Substitutions in a nanobody directed at a HIT family protein

A loop proline, lying alongside a second loop rich in acidic residues, marked the site studied on this HIT family protein from Bacteroidota. All structures and binding outcomes were computer predictions, and none was measured.

Target sequence: MSEMSVTCPFCNLKGEIEIICETENCIAFYDGFPVNPGHALVIPKRHIANYFELSCEEIQEMQIVLRRVKGIIDERYHPDGFNIGVNVNEAAGQSVFHVHMHLIPRYKDDVENPKGGVRGVIPHKQKY

Starting nanobody (VHH) sequence: EVQLVESGGGLVQAGGSLRLSCVASGIYPRGYVAAWYRQPPGNERDWVATINKSQTVLADSVKGRFTVSRDNAKNTLYLQMNSLEPEDTATYYCWDNSGQIWGQGTLVTVSS

Computed backbone of the complex, before any changes:
Amino acid sequence: MSEMSVTCPFCNLKGEIEIICETENCIAFYDGFPVNPGHALVIPKRHIANYFELSCEEIQEMQIVLRRVKGIIDERYHPDGFNIGVNVNEAAGQSVFHVHMHLIPRYKDDVENPKGGVRGVIPHKQKY
Amino acid sequence: EVQLVESGGGLVQAGGSLRLSCVASGIYPRGYVAAWYRQPPGNERDWVATINKSQTVLADSVKGRFTVSRDNAKNTLYLQMNSLEPEDTATYYCWDNSGQIWGQGTLVTVSS
Repeated sequence: MSEMSVTCPFCNLKGEIEIICETENCIAFYDGFPVNPGHALVIPKRHIANYFELSCEEIQEMQIVLRRVKGIIDERYHPDGFNIGVNVNEAAGQSVFHVHMHLIPRYKDDVENPKGGVRGVIPHKQKY
Repeated sequence: EVQLVESGGGLVQAGGSLRLSCVASGIYPRGYVAAWYRQPPGNERDWVATINKSQTVLADSVKGRFTVSRDNAKNTLYLQMNSLEPEDTATYYCWDNSGQIWGQGTLVTVSS
């Protein structure tokens, strides 16, 4: 049981996956199940499940990587906006227990009513 | 019951052209954003082009050679590929954001 929790897919990325950006402690790559074209993940290299347990250095480095990835996505995909988010624990929909920050490109008219954005994590609460 | 079905692939000489089609079968409303991806042999799927209601965007590697278009009346997405090169050899997939689903793919082989 505990050994299966250490067979994390994000600890073993190497191979065919395209790496967008890599630093000493962080790595970014495209999500295999994209919400929109260019959907990327930014993760710490260290296996840690909870975003709030990252070190200050890790958080700062993830922010640097996020900005670099955003620039790459802008040049390649030309999105009109972004949503950024982290699912923390099962109650918030975390299914891989290695921190991953979603960078989700948005395109004009990709949904009918986008107002509210991340409020839509509870779908009937998106509108206000 | 509803699937995205790609067609139009095949073997073509370098410098040639192909037009790929992606038909959404059944009662499947296409989303507002659709895309073409390709998977070269032994590599992961790579983005080629995106189309929404007002604009199209092409990957730099195909800009000037490929064109993406949509016929909403036929529920069909197209990829016109001109000036093909061996590096364009891949299985081509369409994608649609209404259900975030992939088609089955159509193989394009470009020979030198």

Residues were numbered sequentially along each chain, without an antibody numbering scheme. In the starting model, binder Val33, Thr50 and Trp95 packed against that proline, target Pro37. Each candidate was built on and compared with the baseline, the best design up to that point.

1. Predicted binding to the target after N97E was reduced. In CDR3, binder Asn97 had hydrogen-bonded to the backbone of target Asp110, whereas the glutamate variant gave no reliable pose. Glutamate cannot donate a hydrogen bond as an amide does, and its charge may have been unwelcome beside an acidic loop.

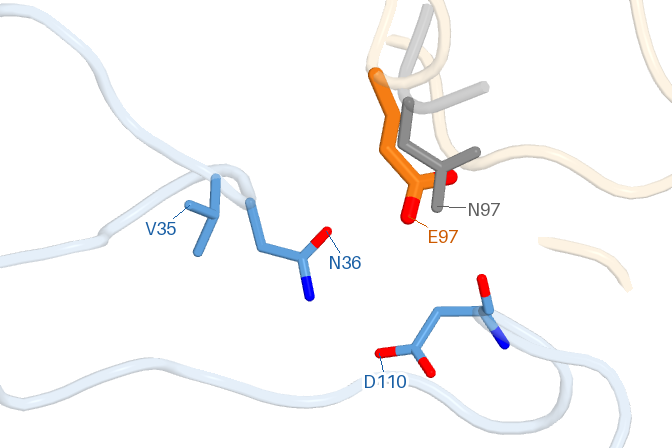
N97E near target Val35, Asn36 and Asp110, with the old side chain in gray, the new one in orange and target residues in blue. Dashes in these pictures mark polar contacts in a single prediction; only those that persist from model to model count as bonds in the text.

2. Benchmarked against the baseline, the N52T variant ranked higher for predicted binding. Asn52 in CDR2 had only grazed target Asp80 and Tyr107, but threonine hydrogen-bonded to the backbone of target Lys108. Binder Ser54 also gained a hydrogen bond to target Asp109, and binder Thr50 reached target Tyr107, although binder Lys53 and Asn97 lost their contacts with the acidic loop. The compact hydroxyl side chain apparently seated CDR2 better, and N52T was carried forward.

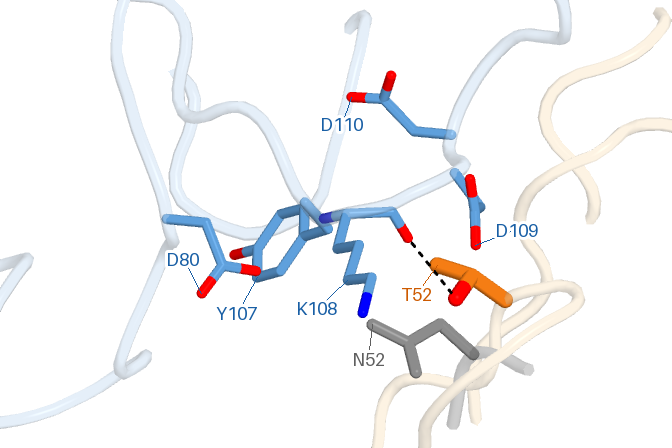
N52T with target Asp80, Tyr107, Lys108, Asp109 and Asp110.

3. With L58K, binding was expected to decrease relative to the baseline. Leu58 in CDR2 had made marginal contact with target His78. Lysine found no stable partner, and binder Thr50 lost its packing on target Tyr107, which suggested an indirect effect on how CDR2 sat.

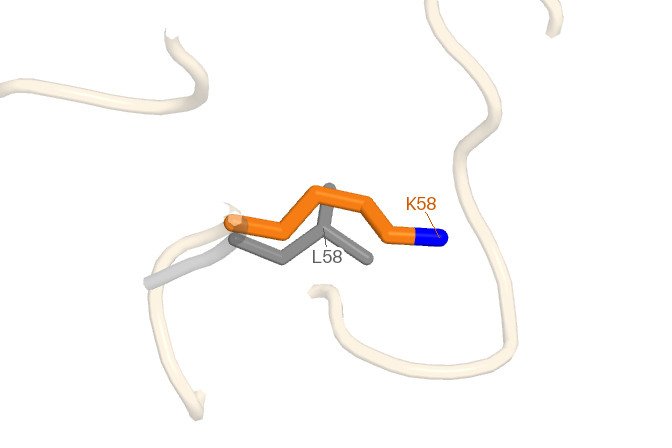
L58K, with no target residue close enough to be drawn.

4. The computed binding call for A35N was a large loss. Ala35 in CDR1 had lain at the edge of target Pro37, and no dependable complex was obtained with asparagine. A larger, polar side chain may have been hard to accommodate there.

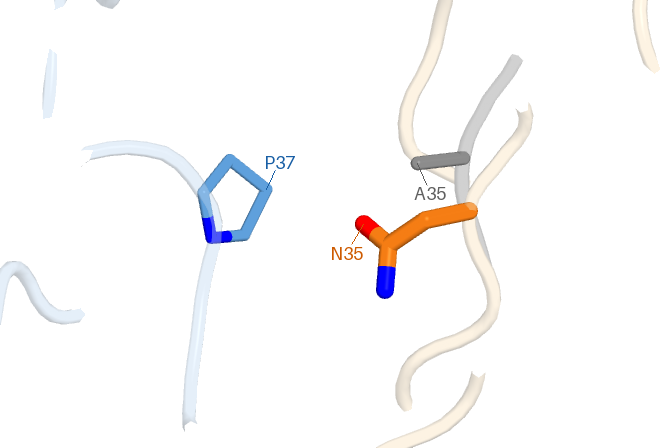
A35N beside target Pro37.

5. Predicted binding after V33L was greatly improved. Val33 in CDR1 had packed on target Pro37 and Asp110; leucine kept both and also reached target Tyr107. Binder Thr52 and Lys53 gained packing on target Asp109, and binder Asn97 recovered its bond to the Asp110 backbone, while binder Thr50 and Trp95 gave up some packing. The longer aliphatic side chain probably filled the space between the proline and tyrosine rings more fully. V33L joined N52T in the baseline.

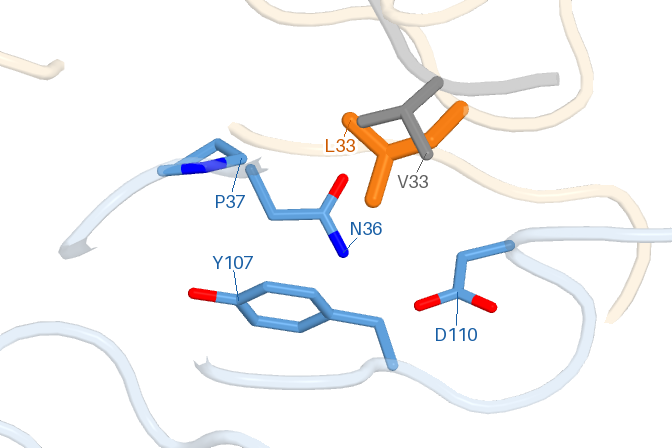
V33L among target Asn36, Pro37, Tyr107 and Asp110.

6. Against this baseline, the N97P variant ranked lower for modelled binding. Binder Asn97 had by then formed hydrogen bonds to both target Asn36 and the Asp110 backbone. Proline, which has no donor, made neither and only brushed target Val35. New packing elsewhere, including binder Thr50 on target Pro37, evidently did not compensate.

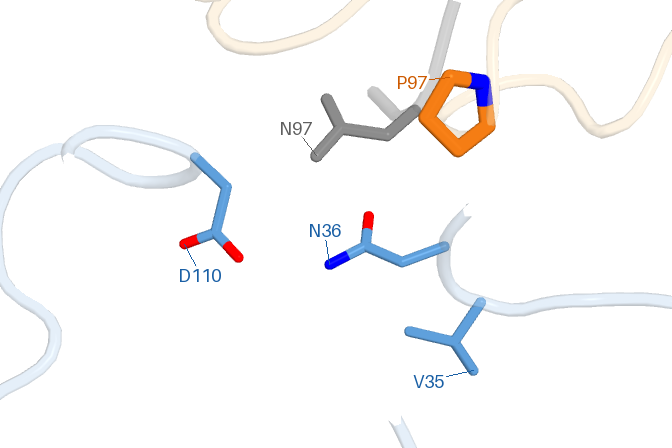
N97P near target Val35, Asn36 and Asp110.

7. Once L33F was introduced, binding was expected to fall sharply. Binder Leu33 had fitted against target Pro37, Tyr107 and Asp110, but phenylalanine yielded no credible pose. Hydrophobicity alone was apparently insufficient, and the rigid ring was probably too large or too flat for the space.

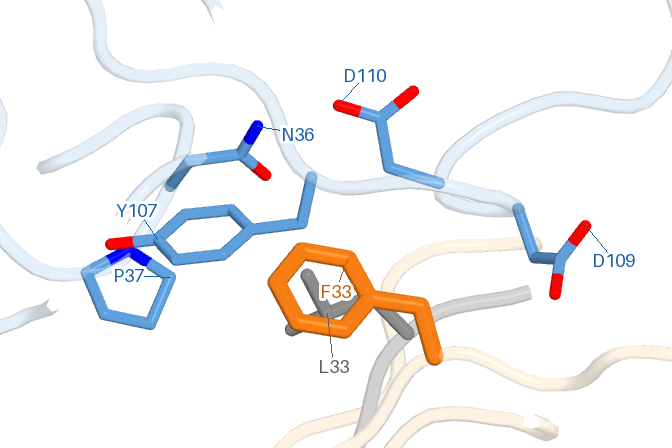
L33F among target Asn36, Pro37, Tyr107, Asp109 and Asp110.

8. For A35P, the predicted call was a large loss. Proline packed on target Pro37, which binder Ala35 had scarcely reached. However, binder Ser54 lost a hydrogen bond to the backbone of target Lys108, binder Lys53 left target Asp109, and binder Asn97 switched from the backbone of target Asp110 to that of Val35. Together with A35N, this suggested that enlarging position 35 disturbed the surrounding fit.

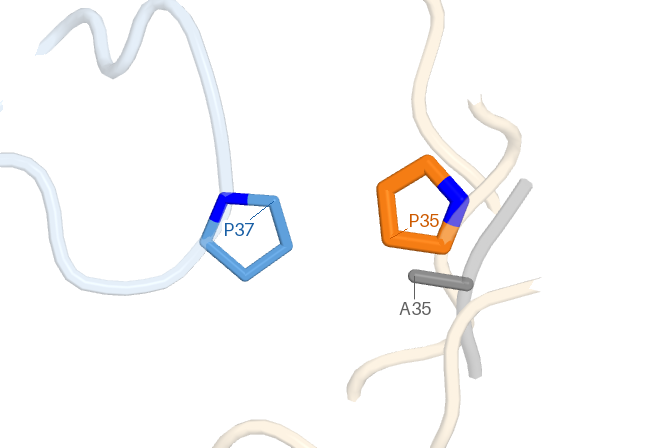
A35P beside target Pro37.

9. Modelled binding after N97H was reduced. Histidine preserved the hydrogen bond from binder position 97 to the backbone of target Asp110 but not the one to target Asn36. Although binder Thr50 regained packing on target Tyr107, the ring seemed a poorer link between the two target loops than the amide.

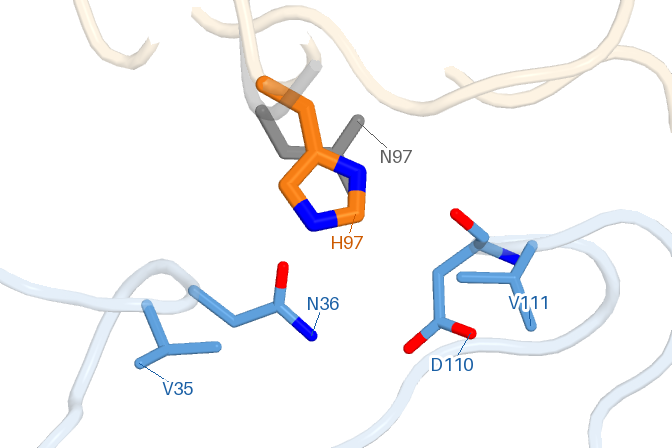
N97H with target Val35, Asn36, Asp110 and Val111.

10. Compared with the baseline, the S54E variant ranked lower for predicted binding. Ser54 in CDR2 had hydrogen-bonded to target Asp109 and the Lys108 backbone. Glutamate traded these bonds for packing and a salt bridge with Lys108. Binder Thr52 also lost its hold on both residues, and binder Asp46 approached the like-charged target Glu18. The salt bridge appeared to be worth less than the close hydrogen bonds it displaced.

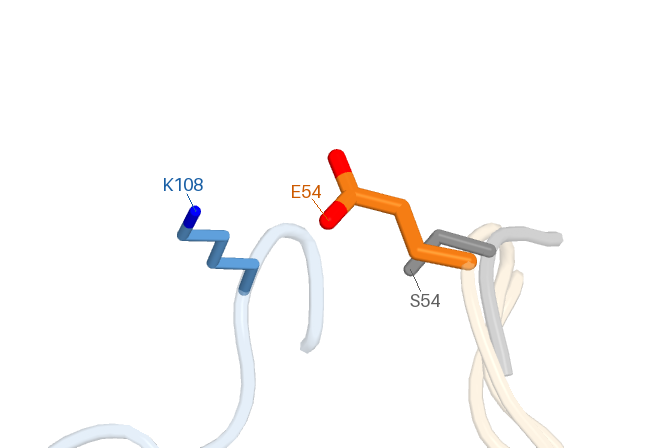
S54E beside target Lys108, with the old binder laid onto the new pose.

11. With S54Q, binding was expected to decrease. Glutamine packed on target Lys108 but made neither of the serine's hydrogen bonds. Binder Thr52 lost its bond to the Lys108 backbone, and the salt bridge between binder Asp46 and target Arg76 disappeared, despite some new contacts elsewhere. Because a neutral side chain also fared worse, size seemed a likelier cause than charge.

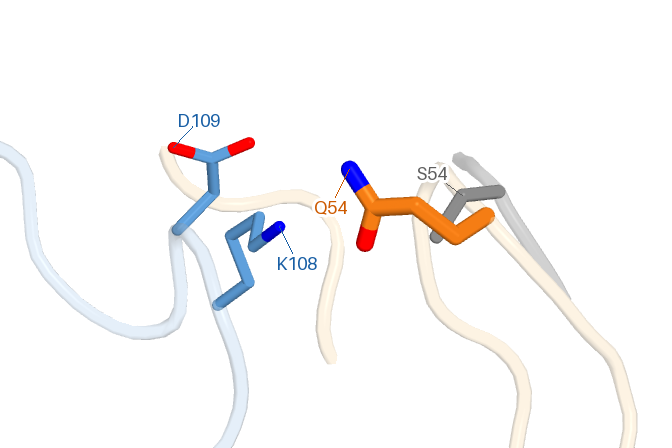
S54Q near target Lys108 and Asp109, with the old binder laid onto the new pose.

12. The computed call for S54I was a large loss. Isoleucine packed on target Lys108 and Asp109 without hydrogen-bonding to either, and binder Lys53 lost contact with Asp109. A branched hydrocarbon in place of the hydroxyl probably left polar target groups covered but unpaired.

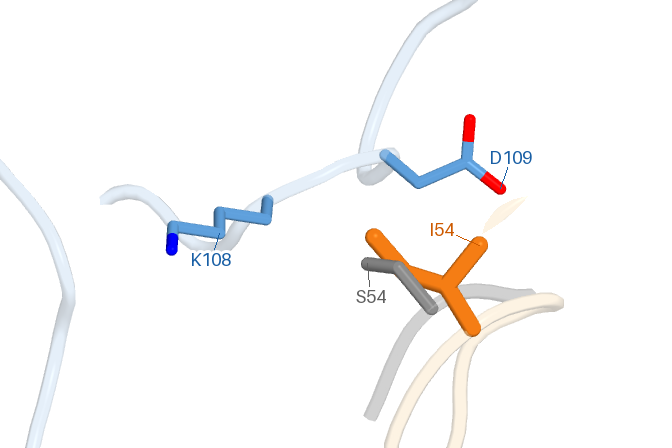
S54I against target Lys108 and Asp109.

13. Predicted binding after S54H was reduced. Histidine packed on target Lys108 and Asp109 and retained a hydrogen bond to the latter. The bonds from binder positions 52 and 54 to the Lys108 backbone were both lost, as was that from binder Gln55 to target Asp80. Every larger residue tried at position 54 had thus forfeited the serine's backbone bond, pointing to a need for a small polar group.

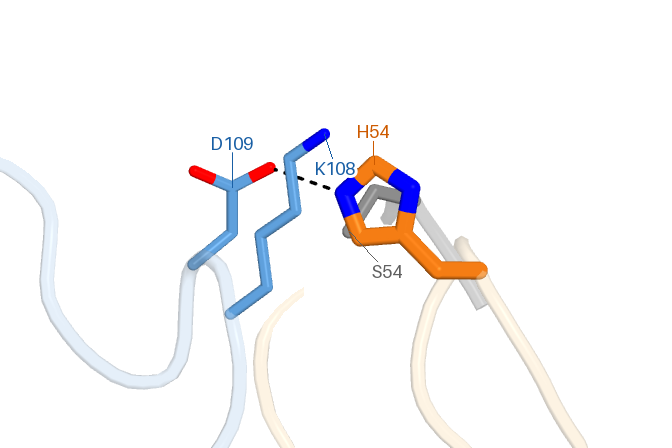
S54H against target Lys108 and Asp109.

14. Benchmarked against the baseline, the L33H variant ranked far lower for predicted binding. The packing of binder Leu33 on target Pro37, Tyr107 and Asp110 gave way to a complex that could not be modelled with confidence. As with phenylalanine, a flat ring appeared unsuited to this space, and polarity may have added to the cost.

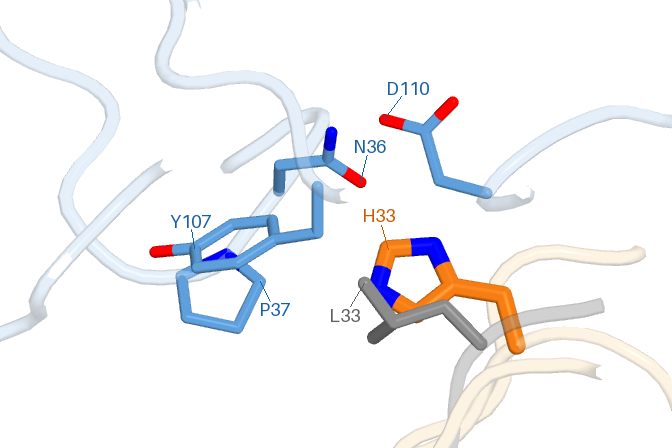
L33H among target Asn36, Pro37, Tyr107 and Asp110.

15. Once Q55P was introduced, binding was expected to drop steeply. Gln55 in CDR2 had hydrogen-bonded to target Asp80, and the proline variant had no well-defined pose. Proline could not supply that bond and may also have distorted the loop carrying binder Thr52 and Ser54.

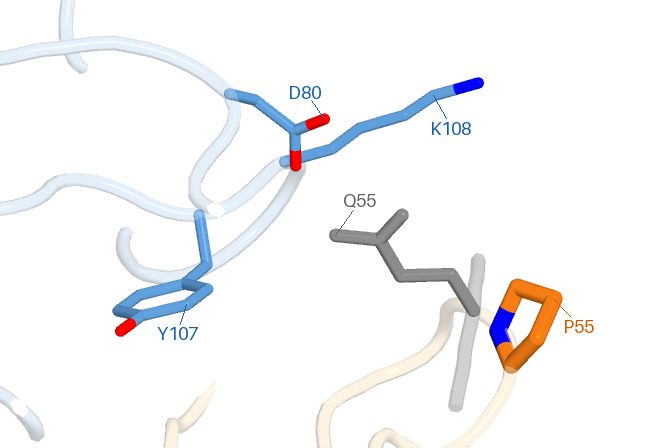
Q55P near target Asp80, Tyr107 and Lys108.

16. The predicted binding call for Q55K was a gain. Where binder Gln55 had offered a hydrogen bond to target Asp80, lysine formed a salt bridge with it, packed on Asp80 and Tyr107, and hydrogen-bonded to the backbone of target His78. A long nonpolar stem ending in a positive charge appeared to suit an acidic residue beside an aromatic ring. Q55K was added to the baseline.

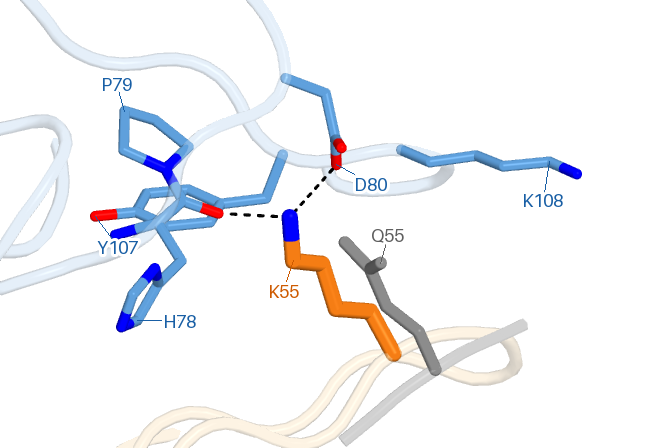
Q55K with target His78, Pro79, Asp80, Tyr107 and Lys108.

17. Modelled binding after N97A was greatly reduced. Alanine lost both hydrogen bonds of binder Asn97, to target Asn36 and the Asp110 backbone, and kept only a faint contact with Asn36. This supported a role for the amide, although the contacts did not explain why alanine fared worse than proline.

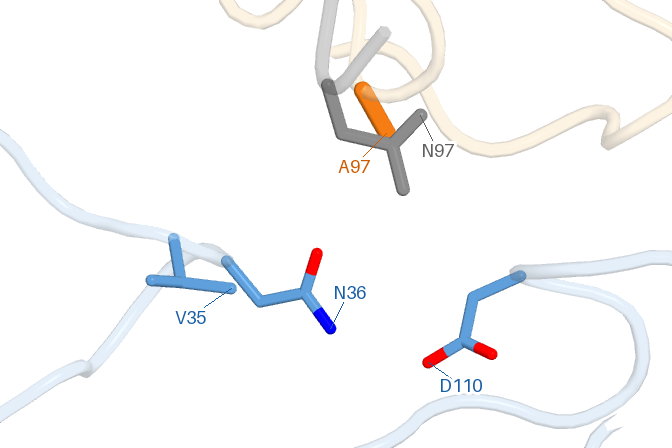
N97A near target Val35, Asn36 and Asp110.

The best design overall was V33L+N52T+Q55K. It ranked far above the starting nanobody for predicted binding, and its interface was modelled with confidence.

Final sequence: EVQLVESGGGLVQAGGSLRLSCVASGIYPRGYLAAWYRQPPGNERDWVATITKSKTVLADSVKGRFTVSRDNAKNTLYLQMNSLEPEDTATYYCWDNSGQIWGQGTLVTVSS

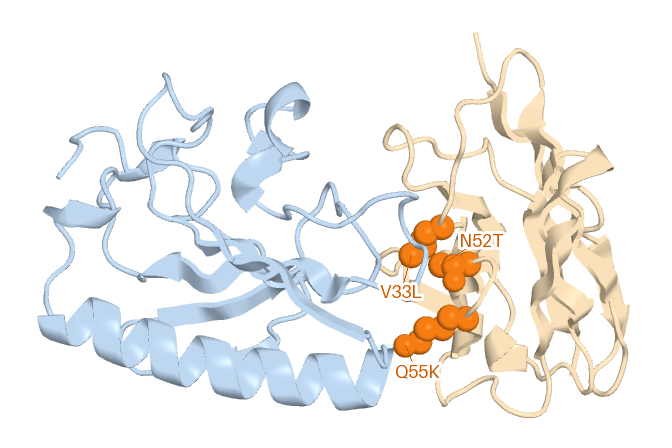
The whole final complex, with the target in pale blue, the binder in pale orange and the side chains that differ from the start as orange spheres.

The predictions favored a binder with a fitted aliphatic side chain, leucine, at position 33 against target Pro37, Tyr107 and Asp110. In CDR2 they favored small hydroxyl residues, Thr52 and Ser54, to engage target Asp109 and the Lys108 backbone, and a long cation, Lys55, to pair with target Asp80. In CDR3 they favored the amide of Asn97, linking target Asn36 to the Asp110 backbone. Binder Tyr32, Glu44, Asp46, Trp47, Thr50, Lys53, Val57 and Trp95 completed the modelled interface but were not varied.

The predictions disfavored aromatic rings at binder position 33, enlargement of Ala35 or Ser54, proline at 55, lysine at 58 and every tested replacement of Asn97. Extra packing or a new salt bridge was not favored when it came at the expense of hydrogen bonds to the backbone of target Lys108 or Asp110.